# Reading a minibinder's interface with a Pseudomonas core-binding domain

The starting design is a 75-residue helical minibinder that sits against its target, a core-binding (CB) domain-containing protein from Pseudomonas.

Target: MDKADRYLKAGTRENTRKSYRAAIEHFEMTWGGYLPTTGDGIVRYLTEYADKHAISTLKQRLAALAQWHITQGFPDPTKTPNVRQMIKGIRVVHPAQVKQAAPL

Starting design: SDELEEEIRELIAIARSSGLHAAVRQLERILKFYRNGKISDSEVREILEIFPAAIARRIRRARRRRRRRRRRRRR

Backbone model:
Amino acid sequence: MDKADRYLKAGTRENTRKSYRAAIEHFEMTWGGYLPTTGDGIVRYLTEYADKHAISTLKQRLAALAQWHITQGFPDPTKTPNVRQMIKGIRVVHPAQVKQAAPL
Amino acid sequence: SDELEEEIRELIAIARSSGLHAAVRQLERILKFYRNGKISDSEVREILEIFPAAIARRIRRARRRRRRRRRRRRR
Repeated sequence: MDKADRYLKAGTRENTRKSYRAAIEHFEMTWGGYLPTTGDGIVRYLTEYADKHAISTLKQRLAALAQWHITQGFPDPTKTPNVRQMIKGIRVVHPAQVKQAAPL
Repeated sequence: SDELEEEIRELIAIARSSGLHAAVRQLERILKFYRNGKISDSEVREILEIFPAAIARRIRRARRRRRRRRRRRRR
């Protein structure tokens, strides 16, 4: 096994844990949500931040919320139809501004 | 409503008496938000449907750990 790979992968796993911890803190402490939450709670969170963060950031935060619920023994509120529809709506209303369109 | 607040308080009492401190904190925050009008009756009802099963699982795990400790002591 490559020794550098061991250390690089360990740093990546720690960064993922920090990112998930920060996402839960943002939802609960910065925005002021409640946990365990519901699909409606997720939709309100996404509504507040739809125009403030990239869709990739919002999806990462939902992944953290999903993991938190599953590990705590609750249903995953991010897999509801209204959350899926909200994500689709955000993509339509706020298309990625950093997408590089090559001139033709 | 007073009924939904009482149901949350009953869950808090169960969690507290069972030593489930994280569950107590979570439910107390939900109660505070409900009393301040920050979450709806329908959201609280949804939470009340999912939370008791999670509490019961945590209580069963705690009882299993306590029984294992007692069996070790009886040697």

The binder's second and third helices meet two target loops, one around Tyr34 and Pro36, the other around Phe74. Binder Ile30, Phe33, Ile39 and Ile47 gather around target Tyr34, while binder Ile50, Phe51 and Ala54 lie against target Phe74.

All structures and binding changes here are computed, and none is confirmed by measurement. Each variant is made from, and compared with, the reference: the best design so far.

## Across the two target loops

Is Q26L+R58K bad news for binding?

Prediction: Yes, binding suffers greatly. In the reference, binder Gln26 on helix 2 grazes the target around Pro36 and Trp68, and Arg58 on helix 3 hydrogen-bonds to target Gln72. The variant has no reliable pose, and the two mutations' effects cannot be separated.

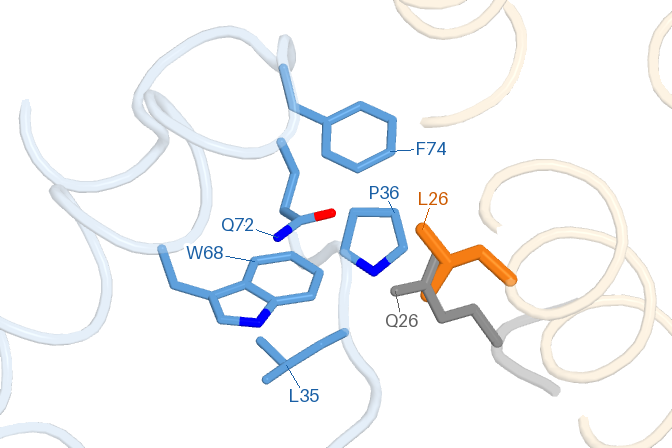
Q26L near target Pro36, Trp68 and Phe74, with the old side chain gray, the new one orange and target residues blue. Only one of the repeated predictions is pictured each time, with dashes for its possible hydrogen bonds; the discussion ignores those that don't recur across predictions.

Suppose E43D is swapped in. Is that an upgrade?

Prediction: No, a downgrade. On binder helix 3, aspartate keeps glutamate's hydrogen bond to target Tyr34 and salt bridge to Arg44, but its negative charge lies near target Asp40. Binder Ile30 and Phe33 also lose some packing, so the shorter side chain may shift the fit.

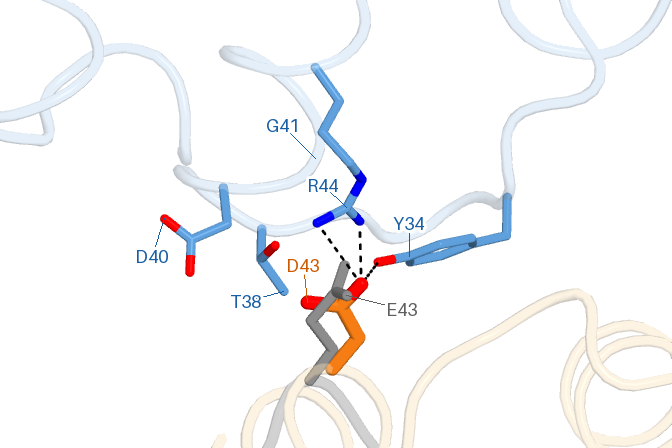
E43D beside target Tyr34, Asp40 and Arg44.

After R29H+F51L, does the binder attach better?

Prediction: No, far less well. Binder Arg29 hydrogen-bonds to the backbone of target Glu28 and Gly33, and binder Phe51 rests on target Pro36 and Phe74. With both replaced, no dependable pose emerges, and either mutation could be responsible.

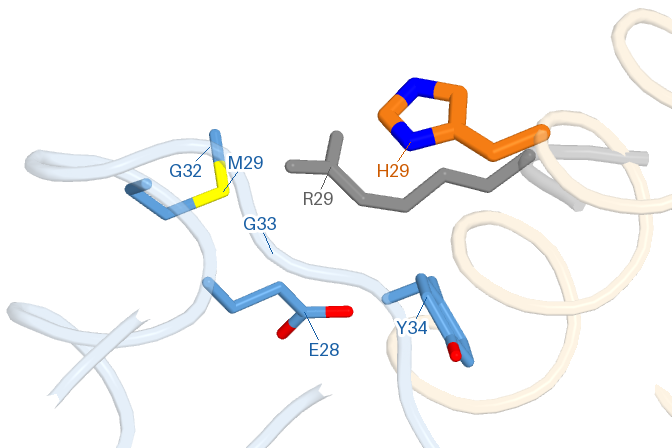
R29H, overlaid on the earlier design's pose, near target Glu28, Gly33 and Tyr34.

Is binding impaired by F51R?

Prediction: Yes, severely. The variant finds no convincing pose. A flexible, charged arginine is probably a poor substitute for the binder's aromatic ring against the nonpolar rings of target Pro36 and Phe74.

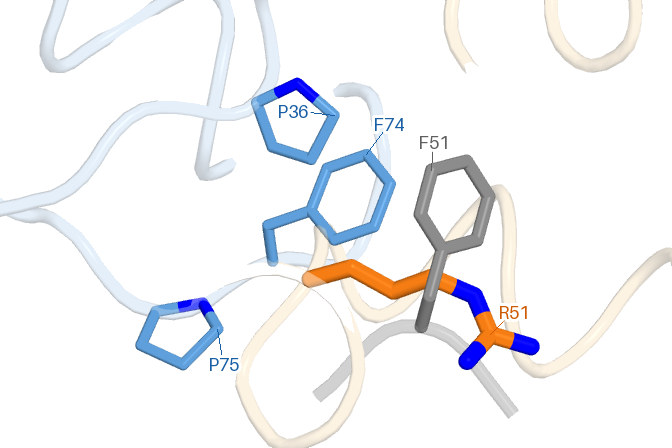
F51R, overlaid on the earlier design's pose, near target Pro36, Phe74 and Pro75.

Does E46M do anything to binding?

Prediction: Yes, it weakens it. Glu46 on binder helix 3 lies against target Thr38, which methionine only brushes. Binder Glu43 picks up contact with Thr38, but binder Arg58 loses its bond to the target's Gln72 backbone. Glutamate may simply suit this polar neighbor better.

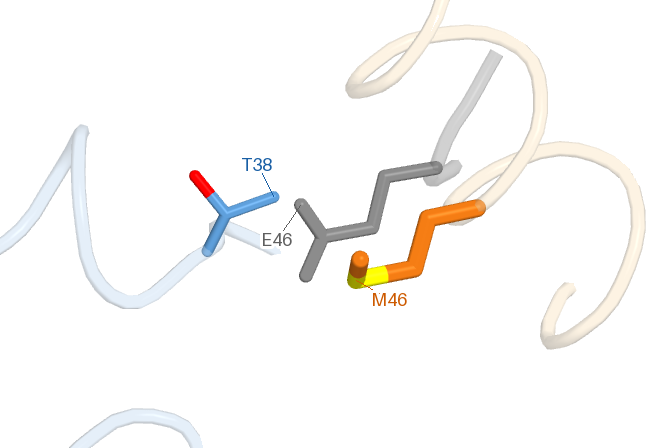
E46M beside target Thr38.

Will Q26H+R29G let the binder engage more strongly?

Prediction: No, much less strongly, with no trustworthy pose. Glycine removes the binder side chain that bonds to the target backbone and can loosen a helix, while histidine puts a rigid ring at position 26. Neither mutation is tested alone.

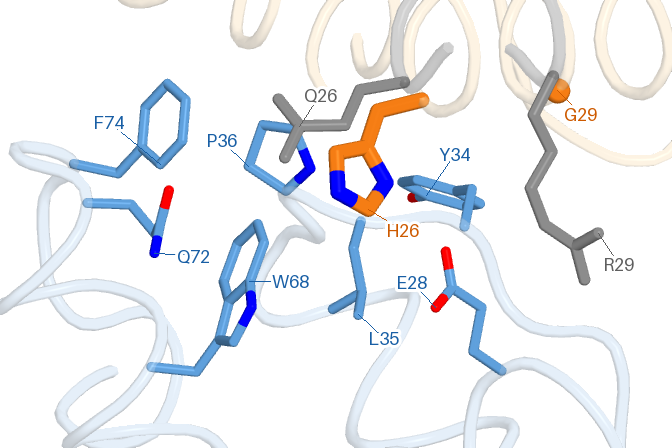
Q26H+R29G near target Glu28, Tyr34, Pro36 and Trp68.

## Around target Pro36 and Phe74

Does I50M spell trouble for binding?

Prediction: No, binding rises. Ile50 on binder helix 3 touches target Phe74 and Pro75. The longer, unbranched methionine keeps both and also reaches Pro36, which may help. Binder Glu43 meanwhile shifts its packing from target Asp40 to Thr38. This variant becomes the reference.

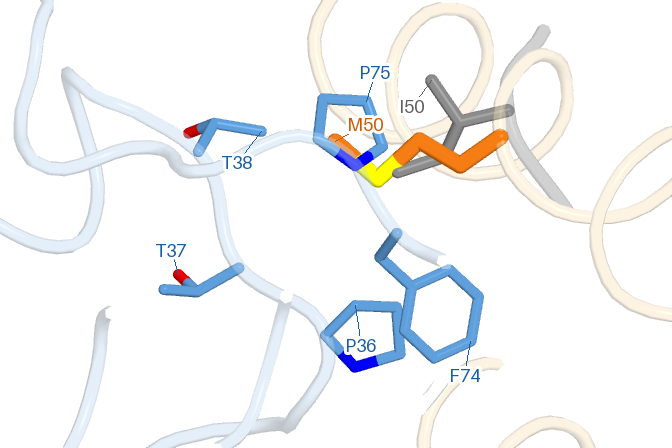
I50M among target Pro36, Phe74 and Pro75.

Would swapping in A54V+A62L be an upgrade?

Prediction: Yes, an upgrade. Binder Ala54 touches only target Phe74, whereas valine also covers Gly73, and binder Gln26 now settles on target Pro36. Position 62, farther along helix 3, makes no lasting target contact either way. A snugger fit at 54 is plausible, but the credit belongs to the pair, and both mutations carry forward.

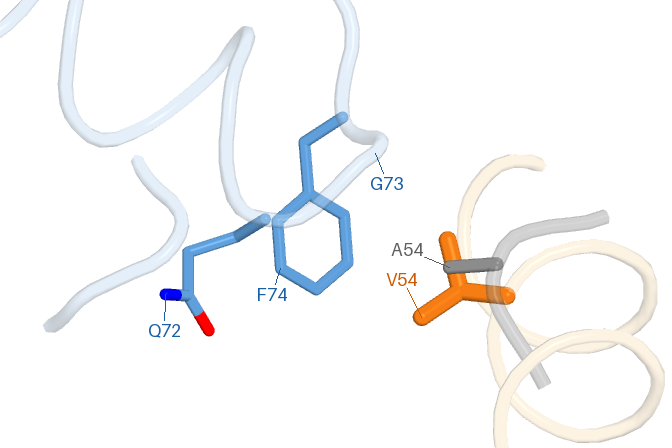
A54V beside target Gln72, Gly73 and Phe74.

With Q26V, does the binder attach better than before?

Prediction: No, much less well. Binder Gln26 rests on target Pro36, while the shorter valine hardly reaches it or Leu35. Binder Phe33 gains packing, but Val54 leaves target Gly73 and Arg58 loses a bond to target Gln72. Glutamine's reach or polarity may help seat the binder.

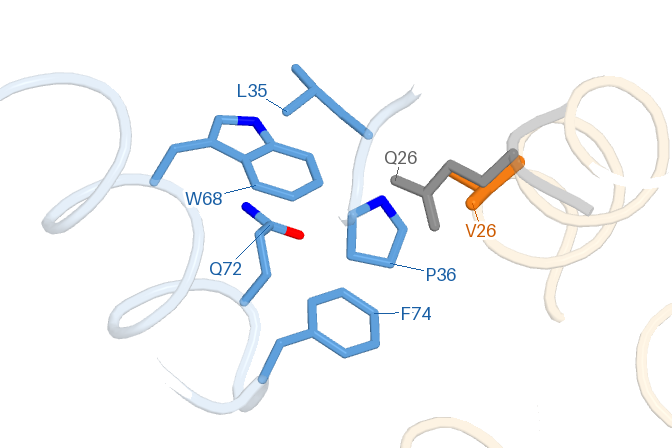
Q26V near target Leu35, Pro36 and Trp68.

Does F51I impair binding?

Prediction: Yes, badly. Isoleucine still touches target Pro36 and Phe74, and the only contact lost is binder Gln26's with Pro36. That hardly explains so large a drop. Together with the arginine result, it suggests that binder position 51 needs phenylalanine's broad, flat shape as well as its nonpolar character.

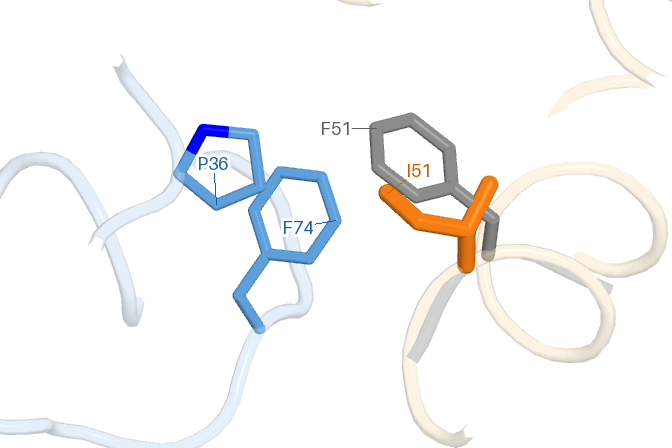
F51I against target Pro36 and Phe74.

Does V54F make any difference to binding?

Prediction: Yes, it weakens it. The binder's new ring keeps valine's contact with target Phe74 but not with Gly73. Binder Gln26 leaves target Pro36, and Arg58 loses its bond to the target's Gln72 backbone. The extra bulk may push helix 3 out of place.

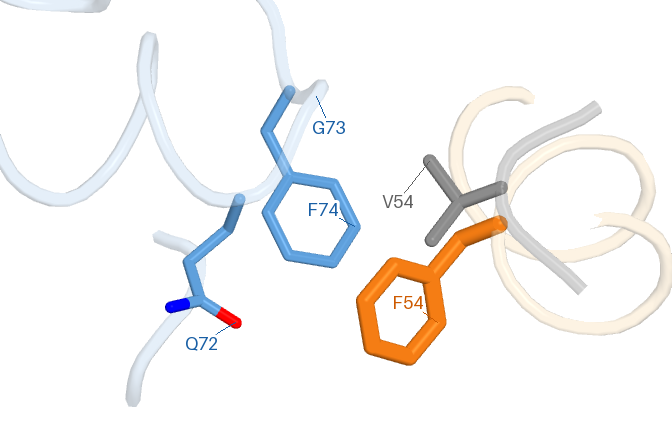
V54F beside target Gly73 and Phe74.

## The target's glycines and their neighbors

Will R29M make the binder engage more strongly?

Prediction: No, about as strongly. Binder Arg29 bonds to the backbone of target Glu28, Gly32 and Gly33 and leans on Tyr34, while methionine holds no steady contact. Binder Gln26 gains a bond to target Gln72 and packing on Phe74, perhaps offsetting this and other losses. The reference keeps Arg29, although it appears dispensable here.

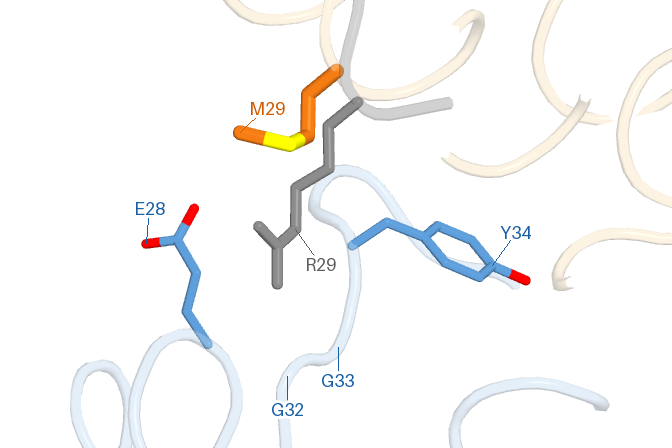
R29M near target Glu28, Gly32, Gly33 and Tyr34.

Is V54W bad news for binding?

Prediction: Yes, binding suffers heavily. Tryptophan touches target Phe74 and bonds to the Gln72 backbone, but gives up valine's contact with Gly73. Binder Arg58 loses its bonds to Gln72, and binder Gln26 moves toward target Glu28 and Leu35. As with phenylalanine, a large ring seems to disturb the fit, despite new hydrogen bonds.

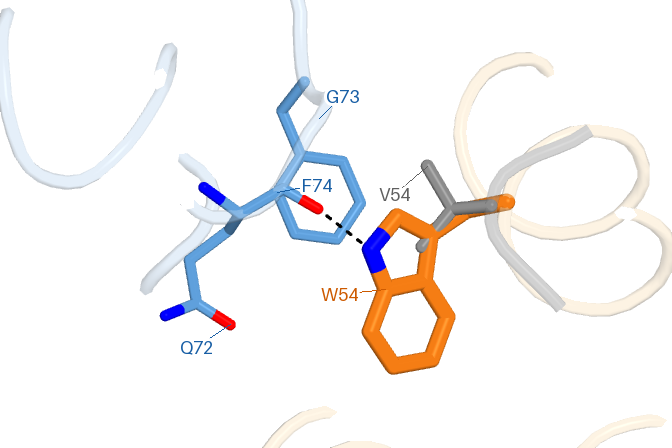
V54W beside target Gln72, Gly73 and Phe74.

Suppose M50N goes in. Is that an upgrade?

Prediction: Yes, an upgrade. Of methionine's contacts with target Pro36, Phe74 and Pro75, asparagine retains only Pro75. Binder Gln26 also leaves Pro36, and Arg58 loses its bond to the target's Gln72 backbone. The contacts do not explain the gain, though it suggests position 50 need not be hydrophobic. This variant becomes the reference.

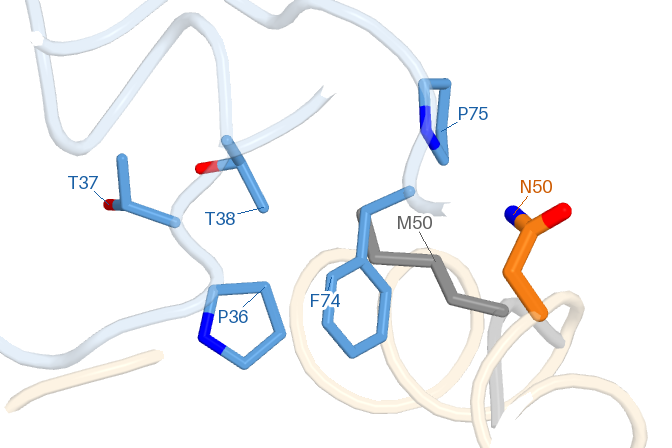
M50N near target Pro36, Phe74 and Pro75.

## Target Tyr34 and the nearby charges

With E43D on this reference, does the binder attach better?

Prediction: No, far less well. Both acids bond to target Thr38, pair with Arg44 and sit near the like charge of Asp40. Aspartate, however, loses the hydrogen bond to target Tyr34, and binder Arg29 slips off that ring. Since the earlier E43D variant keeps the bond and still declines, the broader problem may be aspartate's shorter reach.

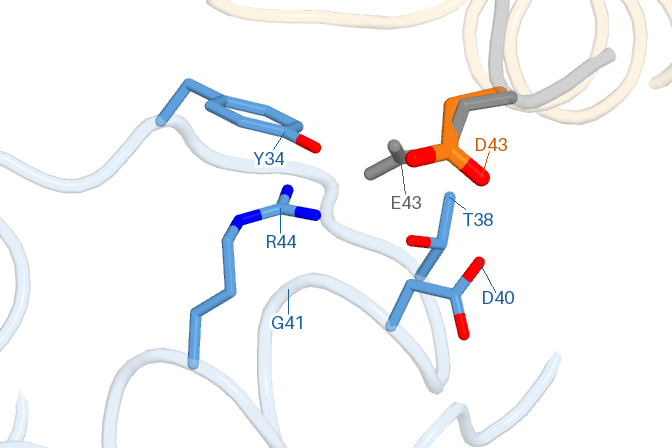
E43D among target Tyr34, Thr38, Asp40 and Arg44.

Is binding impaired by R29K+E43D?

Prediction: No, it is roughly preserved. Binder Lys29 keeps arginine's contacts except the bond to target Gly32. Binder Asp43 lacks both the bond to target Tyr34 and the salt bridge to Arg44, which instead bonds to the backbone of binder Lys38. Lysine at 29 apparently offsets aspartate's cost, though the contacts leave the reason unclear. The reference stands.

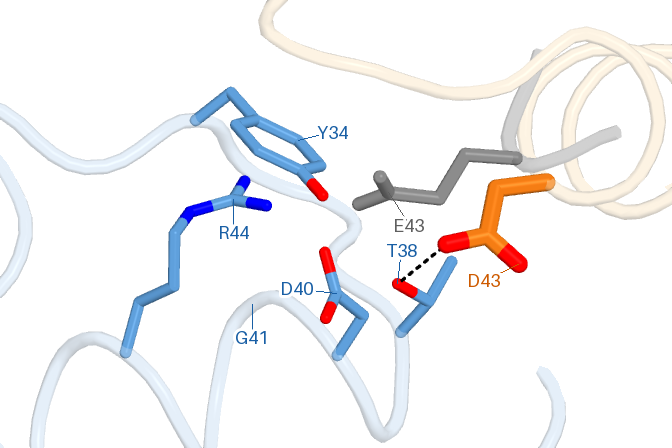
E43D near target Tyr34, Thr38, Asp40 and Arg44.

## What the target asks of a binder

The best design overall carries I50N+A54V+A62L. It has a confidently modelled interface and is predicted to bind far better than the starting design.

Final design: SDELEEEIRELIAIARSSGLHAAVRQLERILKFYRNGKISDSEVREILENFPAVIARRIRRLRRRRRRRRRRRRR

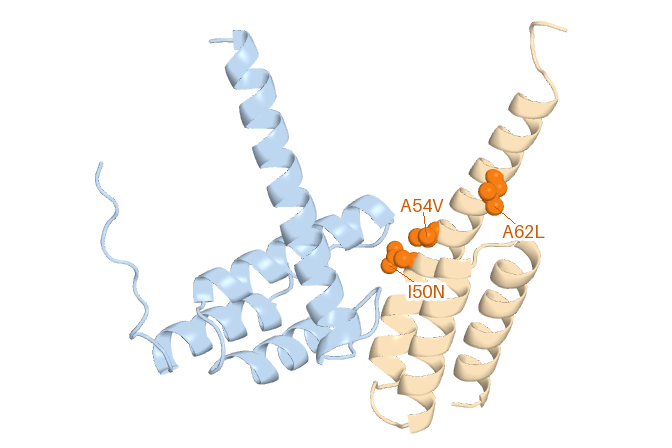
The final complex, with the target pale blue, the binder pale orange and side chains that differ from the start as orange spheres.

The predictions favor phenylalanine at binder position 51, against target Pro36 and Phe74, and a compact nonpolar side chain at 54, against Gly73 and Phe74. Valine there improves the design in company with Leu62. At 50, methionine outperforms isoleucine, and the small, polar asparagine does better still.

Among the binder's polar residues, the predictions favor Gln26 near target Leu35 and Trp68, Glu43 reaching Tyr34, Thr38 and Arg44, and Glu46 beside Thr38. Position 29 is more tolerant than its hydrogen bonds suggest. Binder Ile30, Phe33, Ile39 and Ile47 enclose target Tyr34, while Arg57 and Arg58 bond to target Gly73 and Gln72, but none of these six is tested alone.

The changes to avoid, on these predictions, are arginine or isoleucine at 51, large aromatic rings at 54, valine at 26, methionine at 46, and aspartate at 43 as a lone mutation.